Engineer: What is the target, and where does the antibody sit?

Analyst: It is a bacterial acyl carrier protein. The site covers its N-terminus, first helix and the end of a later helix. All structures and binding effects here are computed predictions, not laboratory measurements.

Engineer: The target sequence is: METITRKKIEQSCLQTIAVEMGLKSNDLNTEMNLRDDLDIVSLDAMNIIMALEDEFKIEADIETVLEMQKVSDIIDHLEIRINS

The starting Fv is: VH: QITLKESGPTLVKPTQTLTLTCTFSGFSLSSTLMEVSWIRQPPGKALEWLASIDYDDEKDYNPSLKSRLTVTKDTSKNQVVLTMTNMDPVDTATYYCARIDGYYMDYWGQGTLVTVSS VL: DIQMTQSPSSLSTSVGDRVTITCRASQDILKYLAWYQQKPGKAPKLLIYDASKLQSGVASRFSGSGSGTDFTFTISSLQPEDVATYFCQQSFSDSLTFGQGTKLEIK

Backbone model:
Amino acid sequence: METITRKKIEQSCLQTIAVEMGLKSNDLNTEMNLRDDLDIVSLDAMNIIMALEDEFKIEADIETVLEMQKVSDIIDHLEIRINS
Amino acid sequence: QITLKESGPTLVKPTQTLTLTCTFSGFSLSSTLMEVSWIRQPPGKALEWLASIDYDDEKDYNPSLKSRLTVTKDTSKNQVVLTMTNMDPVDTATYYCARIDGYYMDYWGQGTLVTVSS
Amino acid sequence: DIQMTQSPSSLSTSVGDRVTITCRASQDILKYLAWYQQKPGKAPKLLIYDASKLQSGVASRFSGSGSGTDFTFTISSLQPEDVATYFCQQSFSDSLTFGQGTKLEIK
Repeated sequence: METITRKKIEQSCLQTIAVEMGLKSNDLNTEMNLRDDLDIVSLDAMNIIMALEDEFKIEADIETVLEMQKVSDIIDHLEIRINS
Repeated sequence: QITLKESGPTLVKPTQTLTLTCTFSGFSLSSTLMEVSWIRQPPGKALEWLASIDYDDEKDYNPSLKSRLTVTKDTSKNQVVLTMTNMDPVDTATYYCARIDGYYMDYWGQGTLVTVSS
Repeated sequence: DIQMTQSPSSLSTSVGDRVTITCRASQDILKYLAWYQQKPGKAPKLLIYDASKLQSGVASRFSGSGSGTDFTFTISSLQPEDVATYFCQQSFSDSLTFGQGTKLEIK
């Protein structure tokens, strides 16, 4: 059984943020700060993680997700959860 | 406008090493999630993925061919190079390079037919 | 490797008919499947990505559905210009694989 590629997780994460925030995924990158660069507040974060949980058939730790600062932190967390 | 073009020899003898260059424009491999991939297609047969190289210099190879393949890039020249060792007549195929944007090959080169014959 | 099995391997039908091609993955690939069209002598063209999303500039008669292991590609009303070979491709793993192709012809 092969595992999902990190690159697909990255693409899904950037696309989900783009949809939820009304942005273009090509304008996003993994080093952006959720609050400072993207204006992602708690409600936005909840919507984003719920969409990603549905796509990857996982349950995320909401407490950990709400403490994340960068897009790459979300991706790192998802990679661990999806492949565990 | 995004374009890719394959270049290299069209005739190779058995046991020789094939080197193909993909030259592209309209995008950069320094952009997040961008990759270039090599795919071949024997005449009248299915597509076979060979190798990919991404913006972060991560490389992936078809496991059945991995020992024969090397992919490298020169981001400043917008080029990707495929090397395939120990060519055999069964390797006769059209070789394509393609852009991967989020894991799907959205732009392809026209392809180059490589014939392996004595 | 994730094996991608297409069915049928070839199909001959009439203009205006509904065409259905299936693709089965050897494991769950979620929705990470694409469909390509290849006309004789040409490079493949991406039609459908993420199982069901239509690529920009592609006619609306093309559609895709499915998730997990079973995927379907449909042409709602076959046109003469749709004569081609169609391939599915999984992008779930780093080892990309294609289906063997389905050759579509008009009677």

Analyst: Numbering runs sequentially along each chain. Antibody residues are marked heavy or light; all others are the target's. Initially, heavy-chain carboxylates surround Lys7, while the light chain covers the N-terminus and Glu55 through Lys57.

Engineer: The first step puts glutamine in place of heavy Glu35, threonine in place of light Gln27 and histidine in place of light Lys31. Is it worth pursuing?

Analyst: No, predicted binding is far worse. The original residues provide salt bridges to Lys7 and Glu55 and contacts with Met1 and Glu2. Losing these may matter, but the variant cannot be placed reliably.

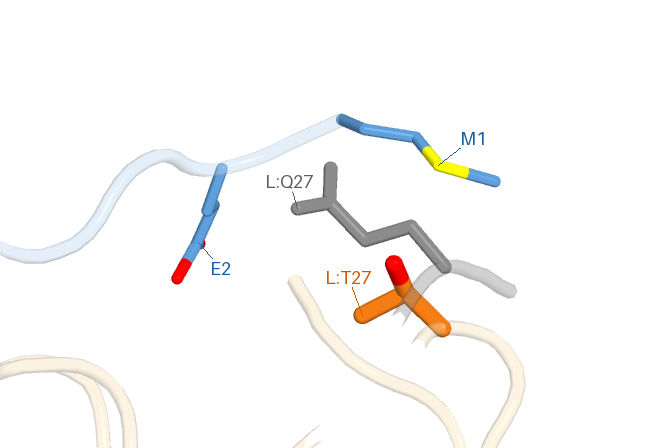
Threonine in place of light Gln27 near Met1 and Glu2, with the old side chain gray, the new orange and target residues blue. Only one of the repeated predictions is pictured each time, with dashes for its possible hydrogen bonds; some don't hold up in repeat predictions, and the text doesn't count them.

Engineer: I'm curious whether phenylalanine in place of light Tyr32 and asparagine in place of light Asp94 hold the target more firmly.

Analyst: Yes, more firmly in the prediction, making this the incumbent, the design later steps build on. The ring keeps Ile4 and Phe56 but loses Lys8 and its hydrogen bond to Glu55. Asparagine touches Thr5 without the former hydrogen bond. These losses don't explain the gain.

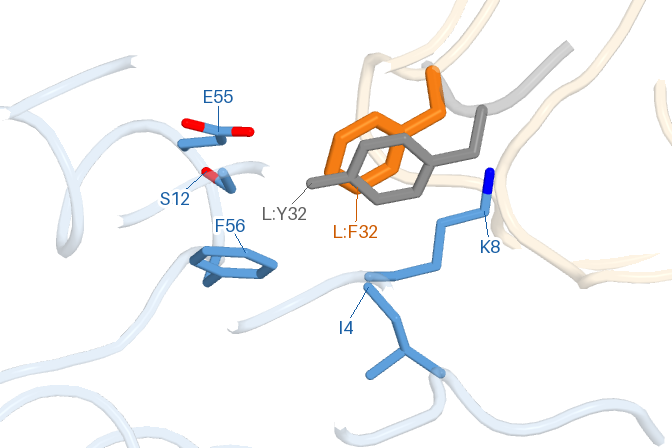
Phenylalanine in place of light Tyr32, with Ile4, Glu55 and Phe56.

Engineer: True or false: serine in place of heavy Thr32 with glutamate in place of light Asn94 binds less tightly than the incumbent.

Analyst: True, as modelled. Serine loses threonine's contact with Asn26 and hydrogen bond to the Leu28 backbone, while glutamate still meets Thr5. Heavy Leu33 also leaves Gln11 and Leu14, which may contribute.

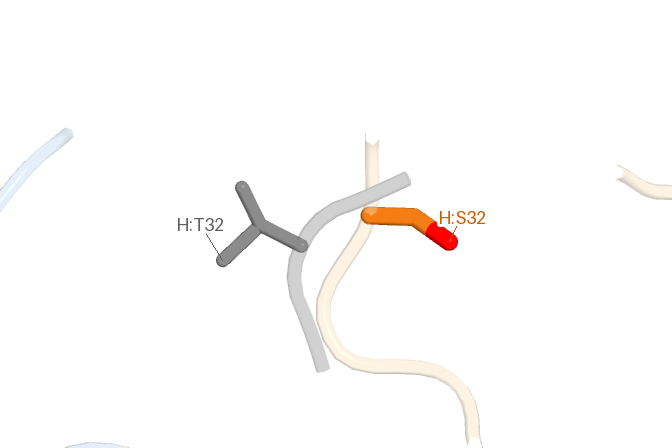
Serine in place of heavy Thr32, with the old binder overlaid on the new pose.

Engineer: Would serine in place of heavy Tyr103 with leucine in place of light Asn94 bind less well?

Analyst: No, about as well by prediction, so the incumbent stays. Serine trades hydrogen bonds to Ser12 and Glu55 for ones to Lys8 and Gln11, and leucine reaches Lys7 as well as Thr5. Gains and losses may cancel.

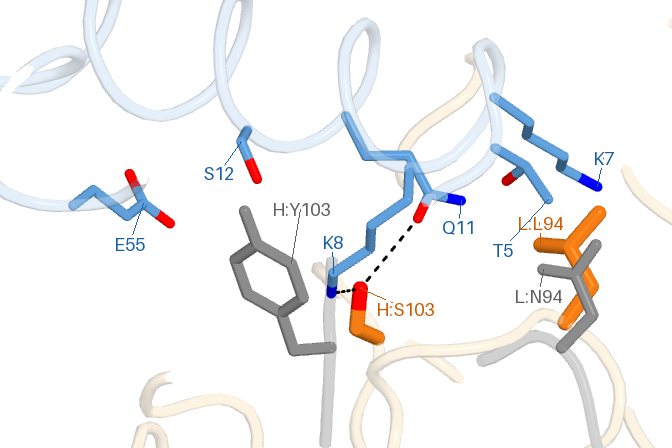
Serine in place of heavy Tyr103 and leucine in place of light Asn94, with Thr5, Lys8 and Gln11.

Engineer: Is it worth pursuing histidine in place of heavy Tyr103, leucine in place of light Phe92 and arginine in place of light Ser93?

Analyst: Not for predicted binding, which is essentially unchanged. Arginine forms a salt bridge with Glu2, and histidine hydrogen-bonds to Gln11 and Ser12. Histidine's loss of Glu55 and leucine's loss of Thr3 perhaps offset that.

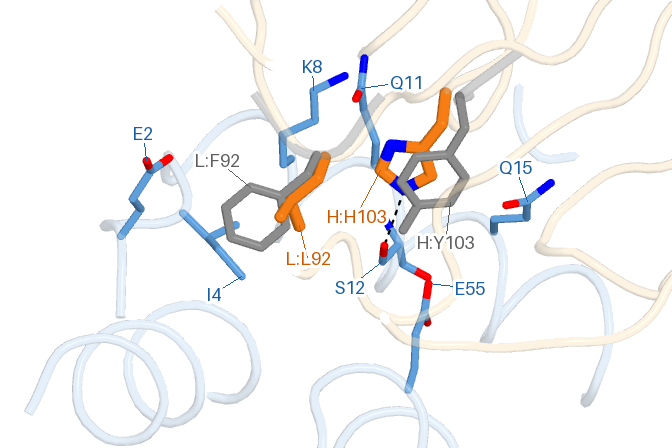
Histidine in place of heavy Tyr103 and leucine in place of light Phe92, with Ile4, Gln11 and Ser12.

Engineer: I'd appreciate your insight: do asparagine in place of heavy Asp60 and aspartate in place of light Ser93 give a firmer hold?

Analyst: No, the computed hold is weaker. Heavy position 60 has no lasting contact either way. The new aspartate puts negative charge beside Glu2, where serine rests in the incumbent, so repulsion is plausible.

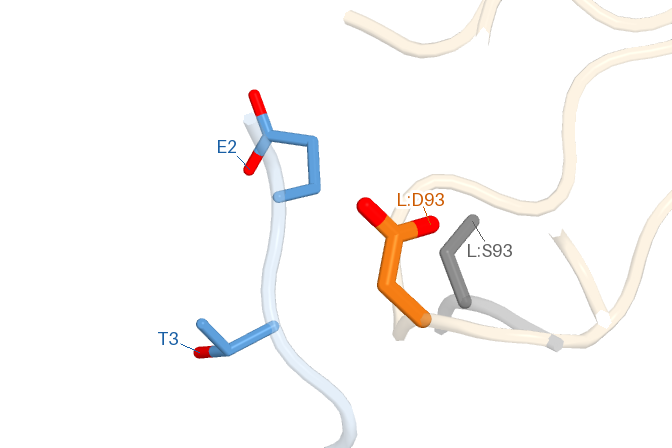
Aspartate in place of light Ser93, with Glu2 and Thr3.

Engineer: True or false: phenylalanine in place of heavy Leu33 with tyrosine in place of light Phe32 binds less tightly.

Analyst: False; predicted binding is roughly equal, and the incumbent stays. Phenylalanine covers Gln11 and Leu14 just as leucine does. Tyrosine regains the Glu55 hydrogen bond but loses Phe56, possibly an even trade.

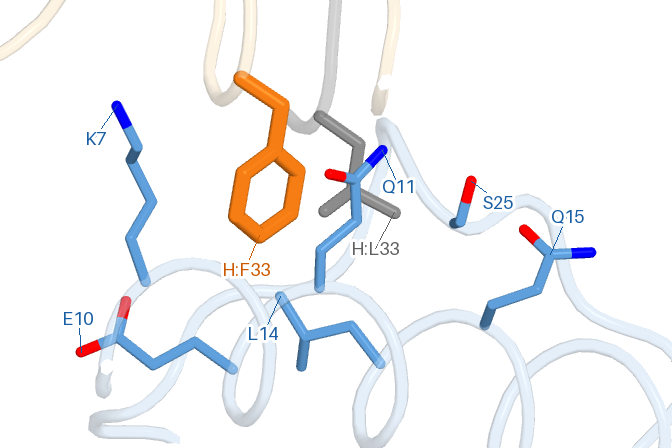
Phenylalanine in place of heavy Leu33, with Gln11 and Leu14.

Engineer: Would glutamine in place of heavy Asp54 with asparagine in place of light Gln27 bind less well?

Analyst: Yes, far less well in the model, with no dependable pose. One substitution removes a charge paired with Lys7; the other shortens a side chain reaching Met1 and Glu2. Either could be responsible.

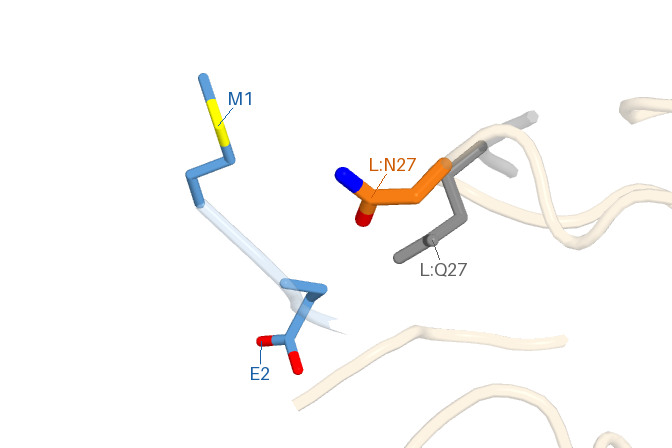
Asparagine in place of light Gln27, with Met1 and Glu2.

Engineer: Is tyrosine in place of heavy Gly102 with glutamine in place of light Asn94 worth pursuing?

Analyst: No, it is expected to bind worse. Glycine only grazes Lys8 and Gln11, whereas tyrosine lies against Gln11 and hydrogen-bonds to Ser25. Glutamine keeps Thr5. The contacts leave this decline unexplained.

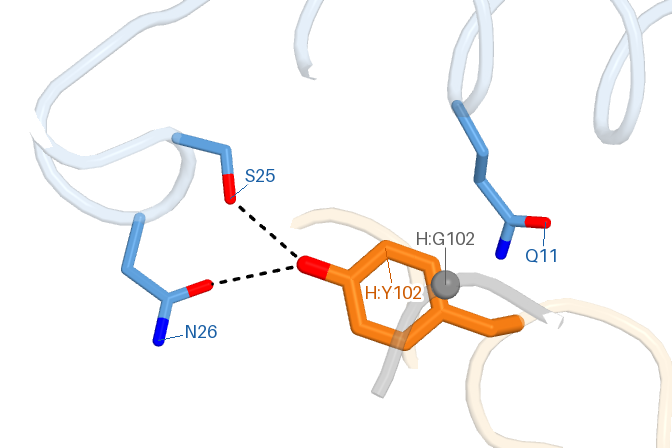
Tyrosine in place of heavy Gly102, with Gln11, Ser25 and Asn26.

Engineer: I wonder whether leucine in place of light Phe32 and aspartate in place of light Asn94 bind the target more firmly.

Analyst: No, less firmly by prediction. Leucine loses Phe56 and scarcely reaches Ile4, while aspartate only brushes Thr5. Looser packing at either position could account for it.

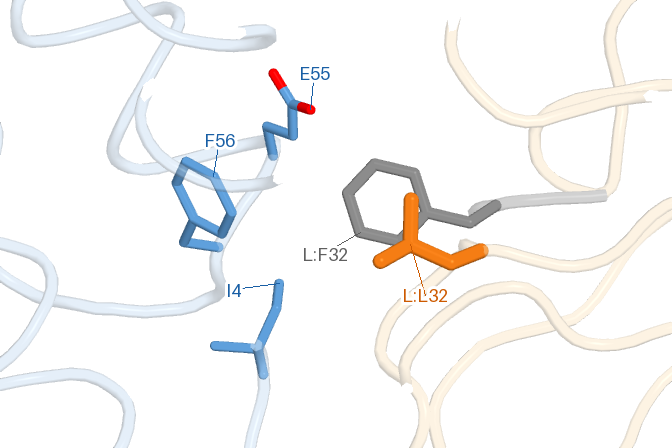
Leucine in place of light Phe32, with Ile4, Glu55 and Phe56.

Engineer: True or false: binding weakens with glycine in place of heavy Leu33, tryptophan in place of heavy Tyr55 and leucine in place of heavy Tyr103.

Analyst: False; modelled binding is far tighter, and this becomes the incumbent. The new leucine fits against Lys8, Gln11 and Ser12 without tyrosine's hydrogen bonds. Tryptophan trades a Glu10 hydrogen bond for packing against Lys7 and Gln11. Glycine gives up Leu14 and most contact with Gln11, perhaps making room for tryptophan, though no substitution earns the credit alone.

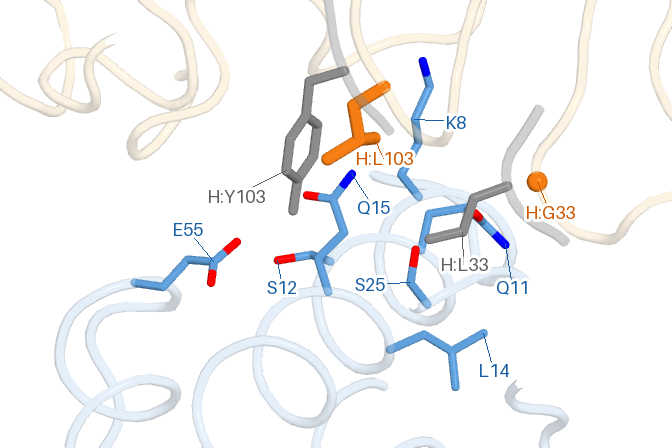
Leucine in place of heavy Tyr103 and glycine in place of heavy Leu33, with Lys8, Gln11, Ser12 and Leu14.

Engineer: Would threonine in place of heavy Leu103, with tyrosine in place of both light Phe32 and light Phe92, bind less well?

Analyst: Yes, predicted binding is far weaker. Threonine keeps only Lys8, and heavy Trp55 leaves Lys7 and Gln11. Light Tyr32 swaps Ser12 for Lys8 and a Glu55 hydrogen bond, while light Tyr92 retains Thr3 and Ile4. Lost packing along the helix may outweigh the gains.

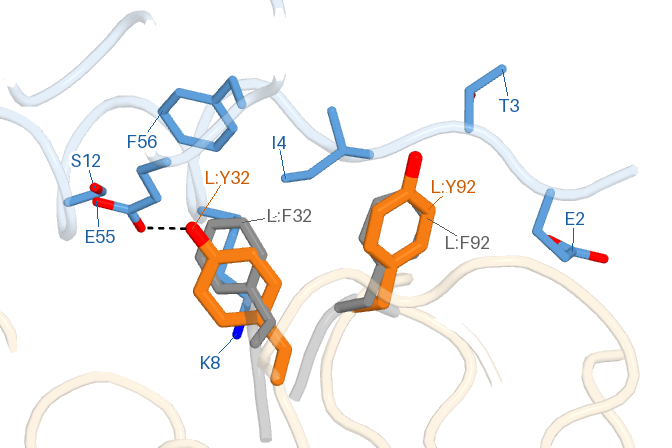
Tyrosine in place of light Phe32 and light Phe92, with Thr3, Ile4, Glu55 and Phe56.

Engineer: Is tyrosine in place of both heavy Leu103 and light Phe32 worth pursuing?

Analyst: No, computed binding is far worse. Both positions lose Ser12, despite new hydrogen bonds to the Lys8 backbone and Glu55. Both tyrosines are tolerated in the seventh step, so their effect seems to depend on their surroundings.

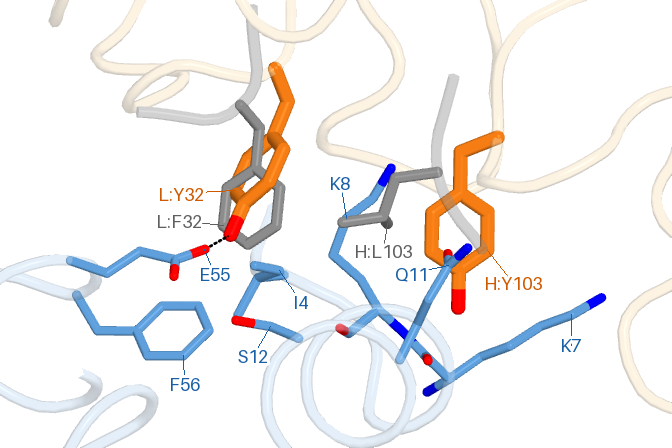
Tyrosine in place of light Phe32 and heavy Leu103, with Lys8, Gln11, Ser12 and Glu55.

Engineer: I'm curious whether leucine in place of heavy Trp55 and valine in place of light Phe32 give a firmer hold.

Analyst: Yes, firmer as predicted, and this is the new incumbent. Leucine loses tryptophan's steady contacts, and valine keeps only Phe56. Meanwhile heavy Ser28 and heavy Ser31 gain hydrogen bonds to Asn26 and Ser25 as other bonds to Asn26 disappear. Smaller side chains may let the antibody settle differently.

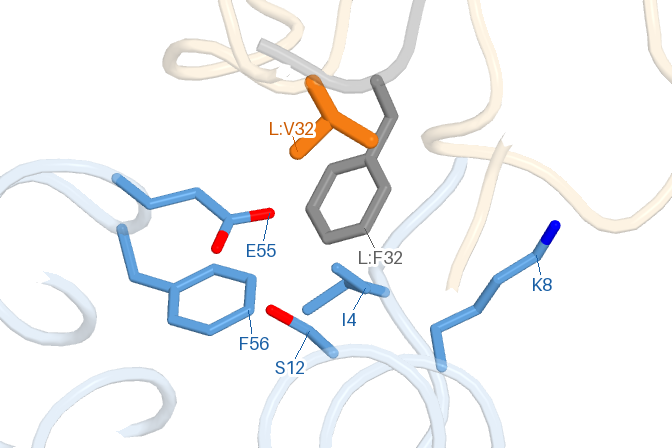
Valine in place of light Phe32, with Ile4, Ser12 and Phe56.

Engineer: True or false: arginine in place of heavy Asp101 with tyrosine in place of light Ser93 binds less tightly.

Analyst: True, far less tightly in the prediction. Aspartate hydrogen-bonds to Ser25, and serine to Glu2 and, through its backbone, Lys8. Bulkier replacements may disrupt these, but the pose is too uncertain to tell.

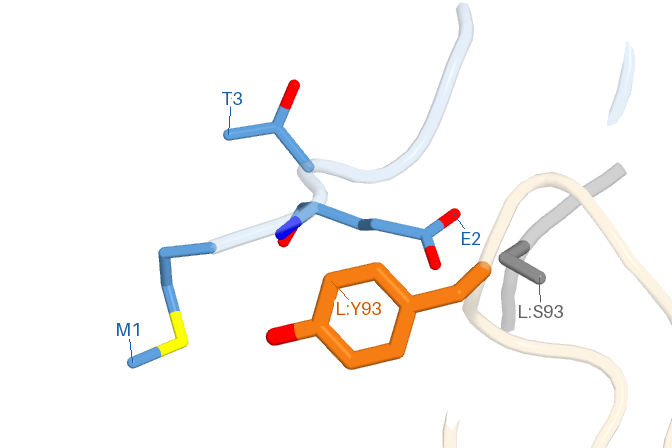
Tyrosine in place of light Ser93, overlaid on the earlier design's pose, with Met1, Glu2 and Thr3.

Engineer: Would tyrosine in place of both heavy Phe27 and light Asp50, with histidine in place of light Ser93, bind less well?

Analyst: Yes, far less well as modelled. Light Tyr50 removes a like charge beside Glu55 and hydrogen-bonds to Ser12 and Gln15. Histidine keeps Glu2 but loses Lys8, and heavy position 27 still just skims Asn26. The cost may lie in the lost hydrogen bonds from heavy Ser28 and heavy Ser31.

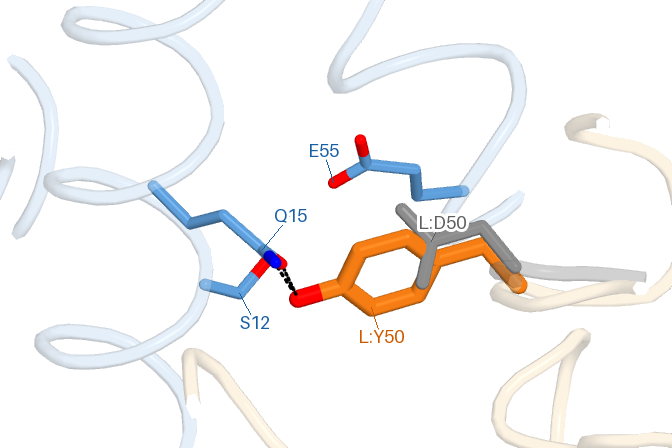
Tyrosine in place of light Asp50, with Ser12, Gln15 and Glu55.

Engineer: Which design comes out best?

Analyst: That of the fourteenth step, predicted to bind far better than the start. It carries heavy Gly33, heavy Leu55, heavy Leu103, light Val32 and light Asn94.

Its sequence is: VH: QITLKESGPTLVKPTQTLTLTCTFSGFSLSSTGMEVSWIRQPPGKALEWLASIDLDDEKDYNPSLKSRLTVTKDTSKNQVVLTMTNMDPVDTATYYCARIDGLYMDYWGQGTLVTVSS VL: DIQMTQSPSSLSTSVGDRVTITCRASQDILKVLAWYQQKPGKAPKLLIYDASKLQSGVASRFSGSGSGTDFTFTISSLQPEDVATYFCQQSFSNSLTFGQGTKLEIK

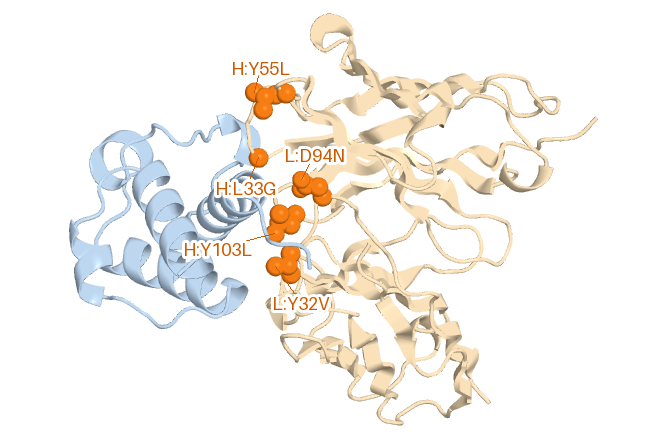
The whole final complex, with the target pale blue, the binder pale orange and side chains that differ from the start as orange spheres.

Engineer: What does this target want from a binder?

Analyst: The predictions favor carboxylates at heavy positions 35, 54 and 58 around Lys7, and leucine at heavy 103 against Lys8, Gln11 and Ser12. Small polar residues at heavy 28, 31 and 101 suit Ser25 and Asn26. The favored design also has light Gln27, light Phe92 and light Ser93 along the N-terminus, nonpolar light Leu30 and light Val32 on Phe56, and light Asp28 and light Lys31 paired with Lys57 and Asp54.

They disfavor variants that neutralize heavy Glu35 or heavy Asp54 while shortening light Gln27, put an acid at light 93, or add bulk at heavy 101, heavy 102 or light 50. Extra hydrogen bonds alone do not reliably improve predicted binding. Because every step combines substitutions, each single-position preference remains an inference.